Scientist: The target is the crossover junction endodeoxyribonuclease RuvC from Shewanella sp.: MAIILGVDPGSRITGYGVIQCLGRQQLYLGSGCIRTSGEDLPLRLKQIFDGISEIIRQYQPDEFAIERVFLAKNADSALKLGQARGAAIVAATVANLPVAEYSATQIKNAVVGTGRAKKEQVQHMIQQLLKLPAAPQADAADALGVAVCHYHTNQSLVALSGRATTRTYGRYR

The starting nanobody, numbered sequentially along its chain, is: QVQLQESGGGLVQAGGSLRLSCAASGNTDSIKAMGWYRQAPGKEREFVAAINWLGSTLYADSVKGRFTISRDNAKNTVYLQMNSLKPEDTAVYYCASMNLGYWGQGTQVTVSS

Structure prediction before any mutation:
Amino acid sequence: MAIILGVDPGSRITGYGVIQCLGRQQLYLGSGCIRTSGEDLPLRLKQIFDGISEIIRQYQPDEFAIERVFLAKNADSALKLGQARGAAIVAATVANLPVAEYSATQIKNAVVGTGRAKKEQVQHMIQQLLKLPAAPQADAADALGVAVCHYHTNQSLVALSGRATTRTYGRYR
Amino acid sequence: QVQLQESGGGLVQAGGSLRLSCAASGNTDSIKAMGWYRQAPGKEREFVAAINWLGSTLYADSVKGRFTISRDNAKNTVYLQMNSLKPEDTAVYYCASMNLGYWGQGTQVTVSS
Repeated sequence: MAIILGVDPGSRITGYGVIQCLGRQQLYLGSGCIRTSGEDLPLRLKQIFDGISEIIRQYQPDEFAIERVFLAKNADSALKLGQARGAAIVAATVANLPVAEYSATQIKNAVVGTGRAKKEQVQHMIQQLLKLPAAPQADAADALGVAVCHYHTNQSLVALSGRATTRTYGRYR
Repeated sequence: QVQLQESGGGLVQAGGSLRLSCAASGNTDSIKAMGWYRQAPGKEREFVAAINWLGSTLYADSVKGRFTISRDNAKNTVYLQMNSLKPEDTAVYYCASMNLGYWGQGTQVTVSS
């Protein structure tokens, strides 16, 4: 039974979502956002690192999953996103967690059943799948989607082999 | 630090019912989910049921439809209602704080045929 921390990185708002998994079932543990403040980029990156480190301490996850960088609208946004993502990954690595990465398409496919889904469809499905009384904040919902994607990828591999040792041809990338 | 105290175990005939209780004390605000595990003689400890702070639940396949987990937030207490008990349900039942890894002392449930 594994606890999965999913992360939706962002320089100003980083979303997180935590689920506990058993067989084909998932239990919501918590979600939220790490909001950075101030103008100083090094201090904002430290806020992300410290925030993720605190979430890891609170929930003691076994696994960490993060959304792979998608090409941003401009180079400055892409760099800032990469830096925020790096701060979150380092927090997980310092805590000796295995790090998995998933594309937006993989997350959408795992949660809704199509990689062409809109973000709102993913967020709605997360609310229903995890039995949440209200929709979580968008970045938190996206982070829960990352965690659910990770769970489904690992669960399929375990179900097929009895061990997480093989990939289904062309599907788990 | 969290302390967990189980109660409600005992001997019951097959087809009967029992209700287990688990009271949590200490730093209970850190608990995000609580659950029940069981261990039969000579077997490994296995998951039974869990409930999160929002009331969402998980069940092992072997107990679905027969067992119901619930919680009383005001009392920091989790209950396991066990109906249609079978001899295979005979075990020591342990309460756990799922996200923190604290365990109770366990309570014996014995189901006679």

Colleague: All structures and outcomes here are computed predictions, unconfirmed by experiment.

Scientist: What does Ala33→Val + Tyr59→Phe do to the binder?

Colleague: It comes out far behind in the prediction. Ala33 in CDR1 grazes target Leu27 and Leu29, while binder Tyr59 in CDR2 makes a backbone hydrogen bond to target Gln25. The candidate has no reliable pose, and neither substitution can be blamed alone.

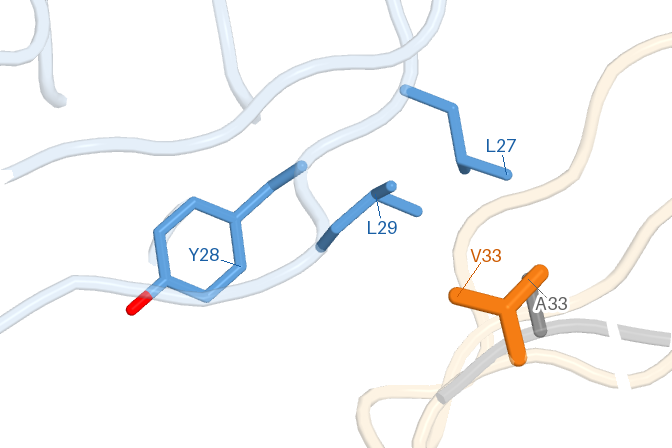
Ala33→Val is shown with the old side chain gray, the new one orange, and target Leu27, Tyr28 and Leu29 blue. Each close-up shows one of several predicted models, with close polar atoms joined by dashes; the discussion ignores those that don't recur across predictions.

Scientist: And Ala50→Asn, in CDR2?

Colleague: That is expected to be a much weaker binder. Alanine lightly touches target Leu27, and with asparagine the placement becomes uncertain. A larger, polar group probably fits poorly beside that leucine.

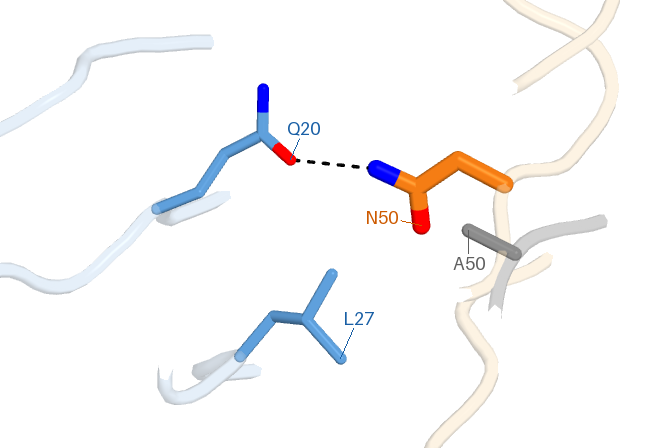
Ala50→Asn appears with target Gln20 and Leu27.

Scientist: What about Leu58→Ile, also in CDR2?

Colleague: It is superior by the score and becomes the working design. Leucine rests against target Gln25, Gln26 and Leu27, and isoleucine keeps Gln25 and Leu27. The contacts don't explain the gain, though branching nearer the backbone may suit packing along this target strand.

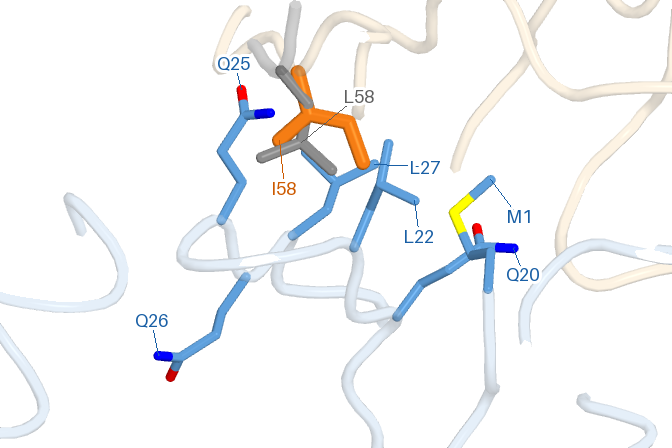
Leu58→Ile is drawn with target residues including Gln25, Gln26 and Leu27.

Scientist: How does Lys32→Phe + Ile58→Gly fare?

Colleague: By the score it is greatly inferior, with no dependable pose. In the working design, Lys32 in CDR1 lies against target Leu29 and Tyr59. A rigid ring may not fit there, and glycine removes the side chain that meets target Gln25 and Leu27.

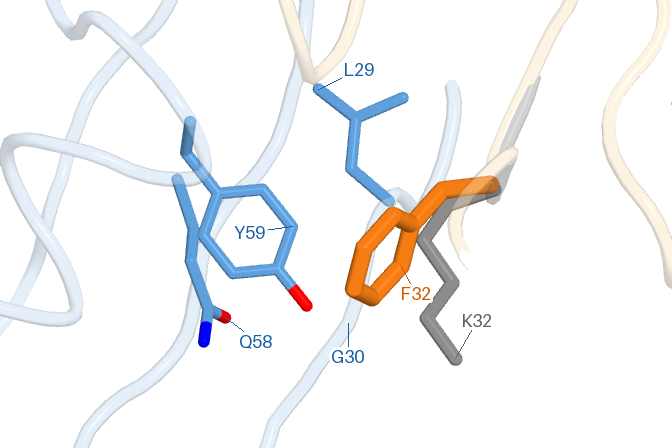
Lys32→Phe is overlaid on the earlier pose, near target Leu29 and Tyr59.

Scientist: And Lys32→Ile + Ser56→Asn?

Colleague: The prediction puts it far behind and cannot place it reliably. Ser56 in CDR2 only brushes target Leu27, Leu130 and Lys131. Isoleucine may lack the reach of binder Lys32, but this pair doesn't separate the effects.

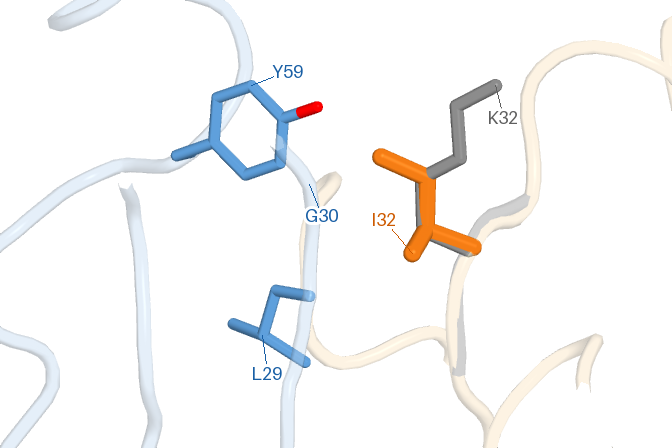
Lys32→Ile is overlaid on the earlier pose, beside target Leu29, Gly30 and Tyr59.

Scientist: What happens with Tyr59→Leu + Leu100→Phe?

Colleague: A weaker binder is expected. Binder Leu59 keeps the backbone bond to target Gln25, and position 100 in CDR3 trades a glancing contact with target Gln58 for one with Gln60. The pose shifts, bringing binder Ile58 onto target Gln20 and moving binder Met98 from there to Leu29. Binder Lys32 loses target Tyr59 and binder Leu54 loses target Tyr28, which may account for the decline.

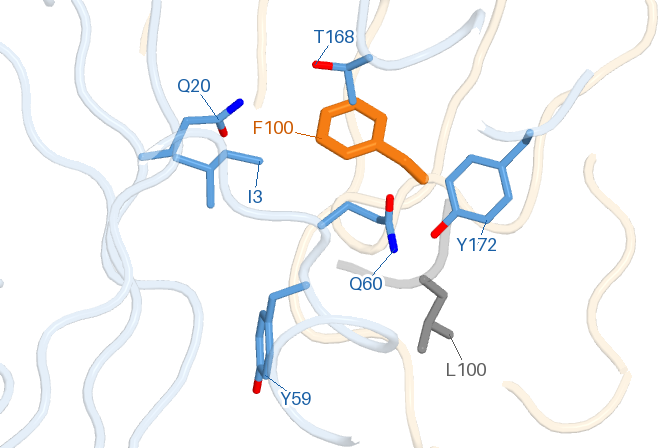
Leu100→Phe appears near target Tyr59 and Gln60, with the old binder laid onto the new pose.

Scientist: And Ser56→Asp + Leu100→Ile?

Colleague: It is far inferior by the score. Asp56 now lies against target Lys131, while Ile100 still just skims target Gln58. These contacts don't explain the drop, but they show that adding an acid beside a lysine guarantees nothing.

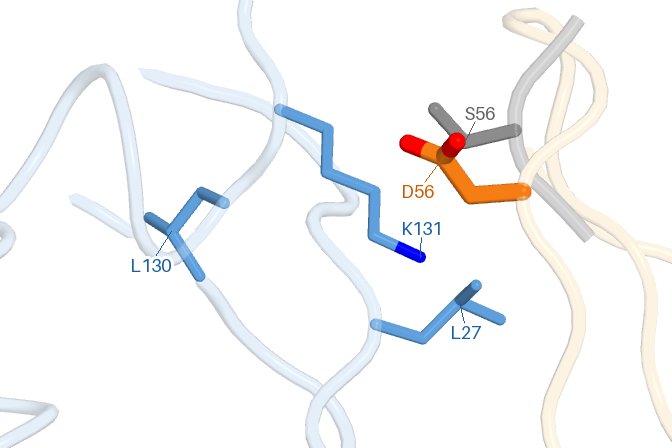
Ser56→Asp is shown with target Leu27, Leu130 and Lys131.

Scientist: What of Lys32→Gly + Asn52→Gln?

Colleague: This candidate falls far behind in the prediction, its pose unresolved. Asn52 in CDR2 sits against target Leu27 and hydrogen-bonds to the backbone of target Tyr28. Glutamine may be too long for that bond, and glycine gives up the lysine's packing.

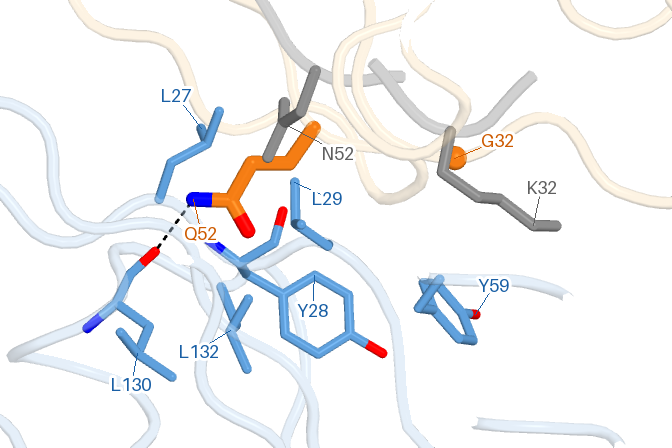
Lys32→Gly + Asn52→Gln appears with target residues including Leu27, Tyr28, Leu29 and Tyr59.

Scientist: And Lys32→Leu + Met98→Ala?

Colleague: It is expected to bind much more weakly, and no trustworthy pose emerges. Met98 in CDR3 contacts target Met1 and Gln20, which alanine probably cannot reach. Losing binder Lys32 could also be responsible.

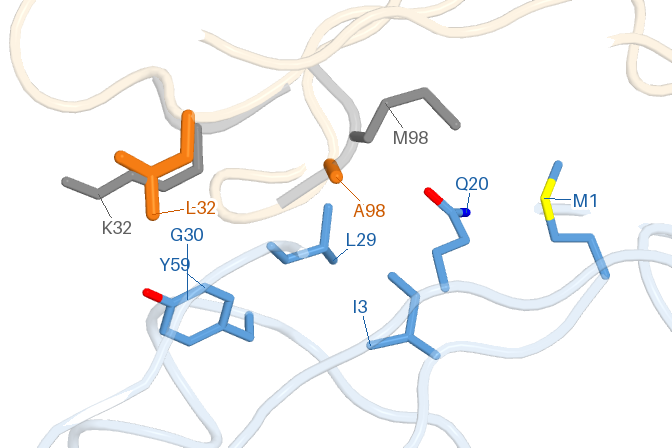
Lys32→Leu + Met98→Ala is overlaid on the earlier pose, with target Met1, Gln20, Leu29 and Tyr59.

Scientist: How about Asn52→Trp + Met98→Trp?

Colleague: That is much inferior by the score, again without a settled pose. Tryptophan removes the amide that bonds to target Tyr28, and the bulky rings may crowd target Leu27 and Gln20.

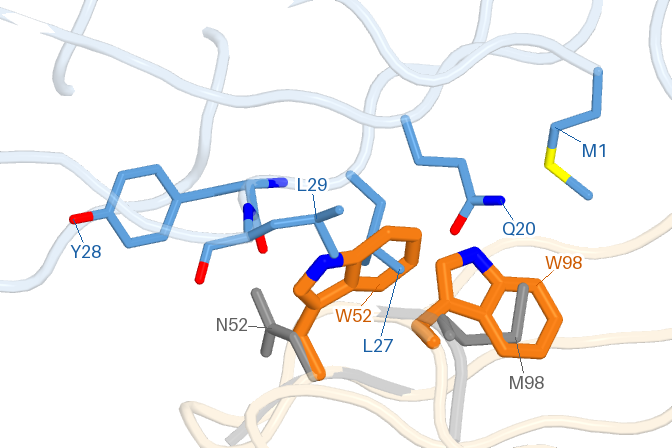
Asn52→Trp + Met98→Trp is overlaid on the earlier pose, with target Met1, Gln20, Leu27 and Tyr28.

Scientist: And Met98→Val + Gly101→Arg, both in CDR3?

Colleague: The pair comes out ahead in the prediction and joins the working design. Val98 meets target Leu29 instead of Met1 and Gln20, and Arg101 grazes target Gln60, where glycine has no lasting contact. As the pose shifts, binder Ile58 gains target Gln20 and binder Asn99 gains target Gln60. Compact valine plausibly suits the hydrophobic leucine, but either substitution could drive the gain.

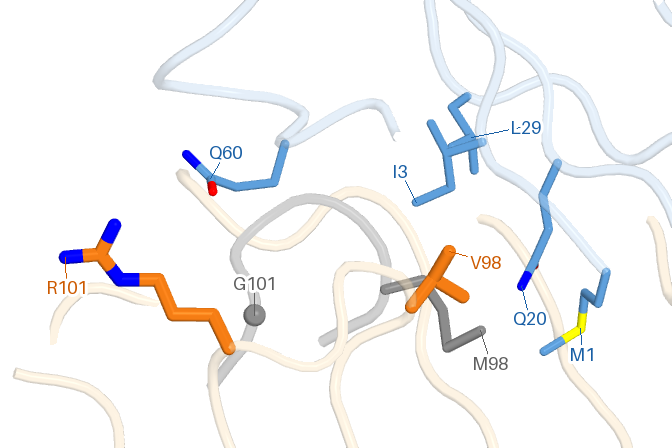
Met98→Val + Gly101→Arg is drawn with target Met1, Ile3, Gln20, Leu29 and Gln60.

Scientist: What does Trp53→Met + Leu100→Arg do?

Colleague: It is expected to be a stronger binder, so both are carried forward. Trp53 in CDR2 leans on target Tyr28 and Leu29, whereas methionine makes no persistent contact. Leu100 has no steady partner by now, but arginine hydrogen-bonds to the backbone of target Gln60 and forms a salt bridge with target Asp62. Those bonds likely outweigh the lost packing, though neither substitution is tested alone.

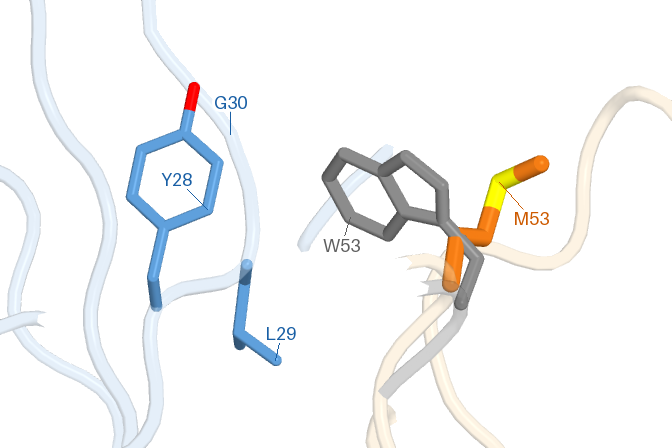
Trp53→Met appears with target Tyr28, Leu29 and Gly30.

Scientist: And Ser56→Tyr + Ile58→Asp?

Colleague: It lands far behind in the prediction, with no credible placement. Ile58 covers target Gln20, Gln25 and Leu27, where aspartate would probably bury an unpaired charge. Tyrosine may also be too large for the serine's spot by target Leu130 and Lys131.

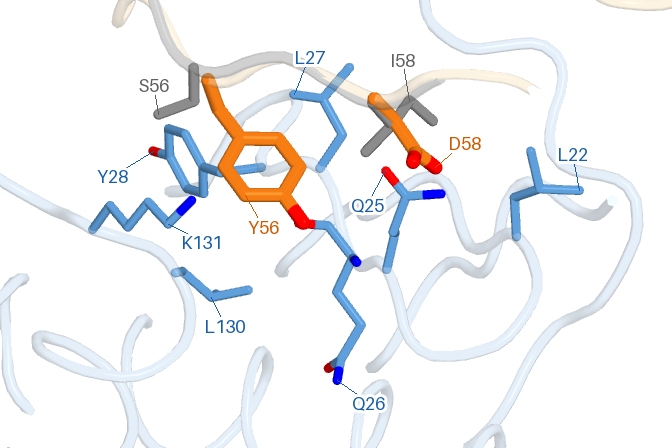
Ser56→Tyr + Ile58→Asp is overlaid on the earlier pose, with target Gln25, Leu27, Leu130 and Lys131.

Scientist: What about Lys32→Ile alone?

Colleague: A much weaker binder is expected. Lysine now rests against target Gln58 and Tyr59, and isoleucine holds neither, although binder Val98 gains target Ile3. This isolates position 32 and suggests that lysine's long, flexible chain matters, perhaps along with its charge.

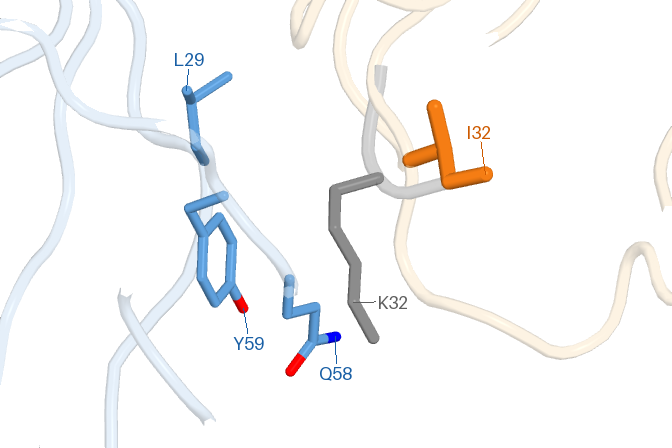
Lys32→Ile is shown with target Leu29, Gln58 and Tyr59.

Scientist: And Asn52→Thr?

Colleague: By the score it is far inferior. Threonine still meets target Leu27 but loses the backbone bond to target Tyr28. Binder Leu54 also leaves target Tyr28 and Pro133, and binder Ile58 swaps target Gln20 for Leu22. Asparagine's bond seems to hold the surrounding loop in position.

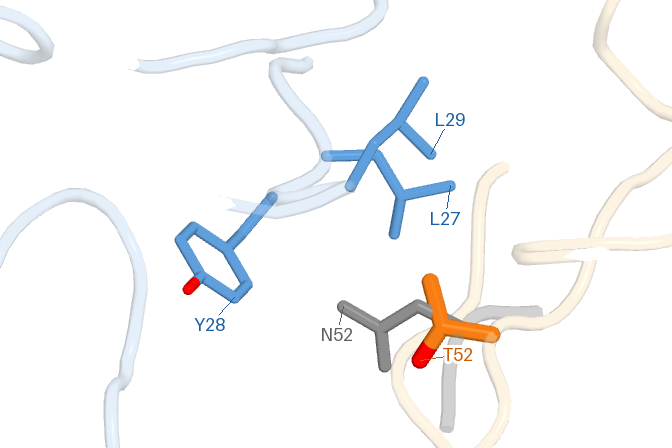
Asn52→Thr appears with target Leu27, Tyr28 and Leu29.

Scientist: How does Ala33→Val + Thr57→Ile fare?

Colleague: It comes out behind in the prediction. Val33 presses on target Leu29, which alanine only grazes, and position 57 in CDR2 stays in light contact with target Gln25 and Leu27. Binder Lys32 loses target Tyr59, so the extra bulk next door may displace it.

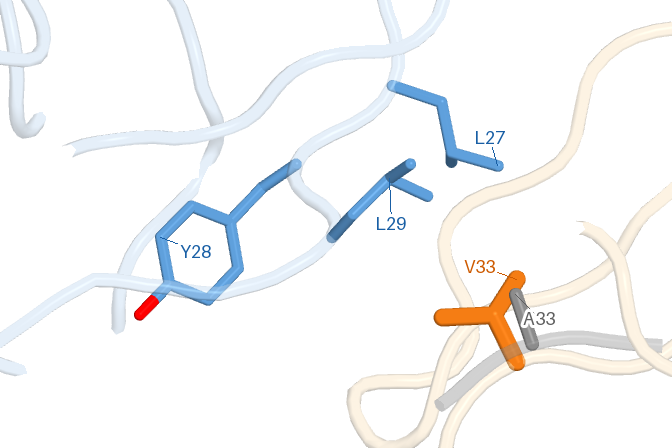
Ala33→Val is drawn with target Leu27, Tyr28 and Leu29.

Scientist: Which design is best overall?

Colleague: The one carrying Trp53→Met + Leu58→Ile + Met98→Val + Leu100→Arg + Gly101→Arg. It is expected to be a much stronger binder than the starting nanobody, and its interface is confidently modelled: QVQLQESGGGLVQAGGSLRLSCAASGNTDSIKAMGWYRQAPGKEREFVAAINMLGSTIYADSVKGRFTISRDNAKNTVYLQMNSLKPEDTAVYYCASVNRRYWGQGTQVTVSS

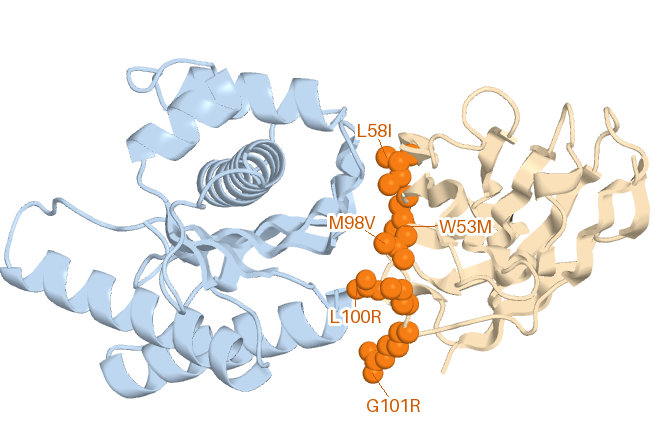
The final complex shows the target pale blue and the binder pale orange, with changed side chains as orange spheres.

Scientist: So what does this target want from a binder?

Colleague: The predictions favor hydrophobic packing along its strands, secured by backbone hydrogen bonds. In CDR2, that means isoleucine at 58 against target Gln20, Gln25 and Leu27, leucine at 54 against target Tyr28 and Pro133, and asparagine at 52 bonding to target Tyr28. The backbone of binder Tyr59 holds target Gln25. Framework aromatics Tyr37 and Phe47 cover target Met1, with Phe47 also reaching target Leu22.

They also favor lysine at binder position 32, against target Gln58 and Tyr59. The preferred CDR3 has compact Val98 on target Gln20 and Leu29, Asn99 bonding to the backbone of target Gln58, and Arg100 pairing with target Asp62. Binder Arg101 is less certain, since it sits near the like charge of target Arg57.

They disfavor replacing binder Lys32 or Asn52, or putting asparagine at 50. On evidence from paired substitutions only, they also disfavor valine at 33, larger residues at 56, and glycine or aspartate at 58.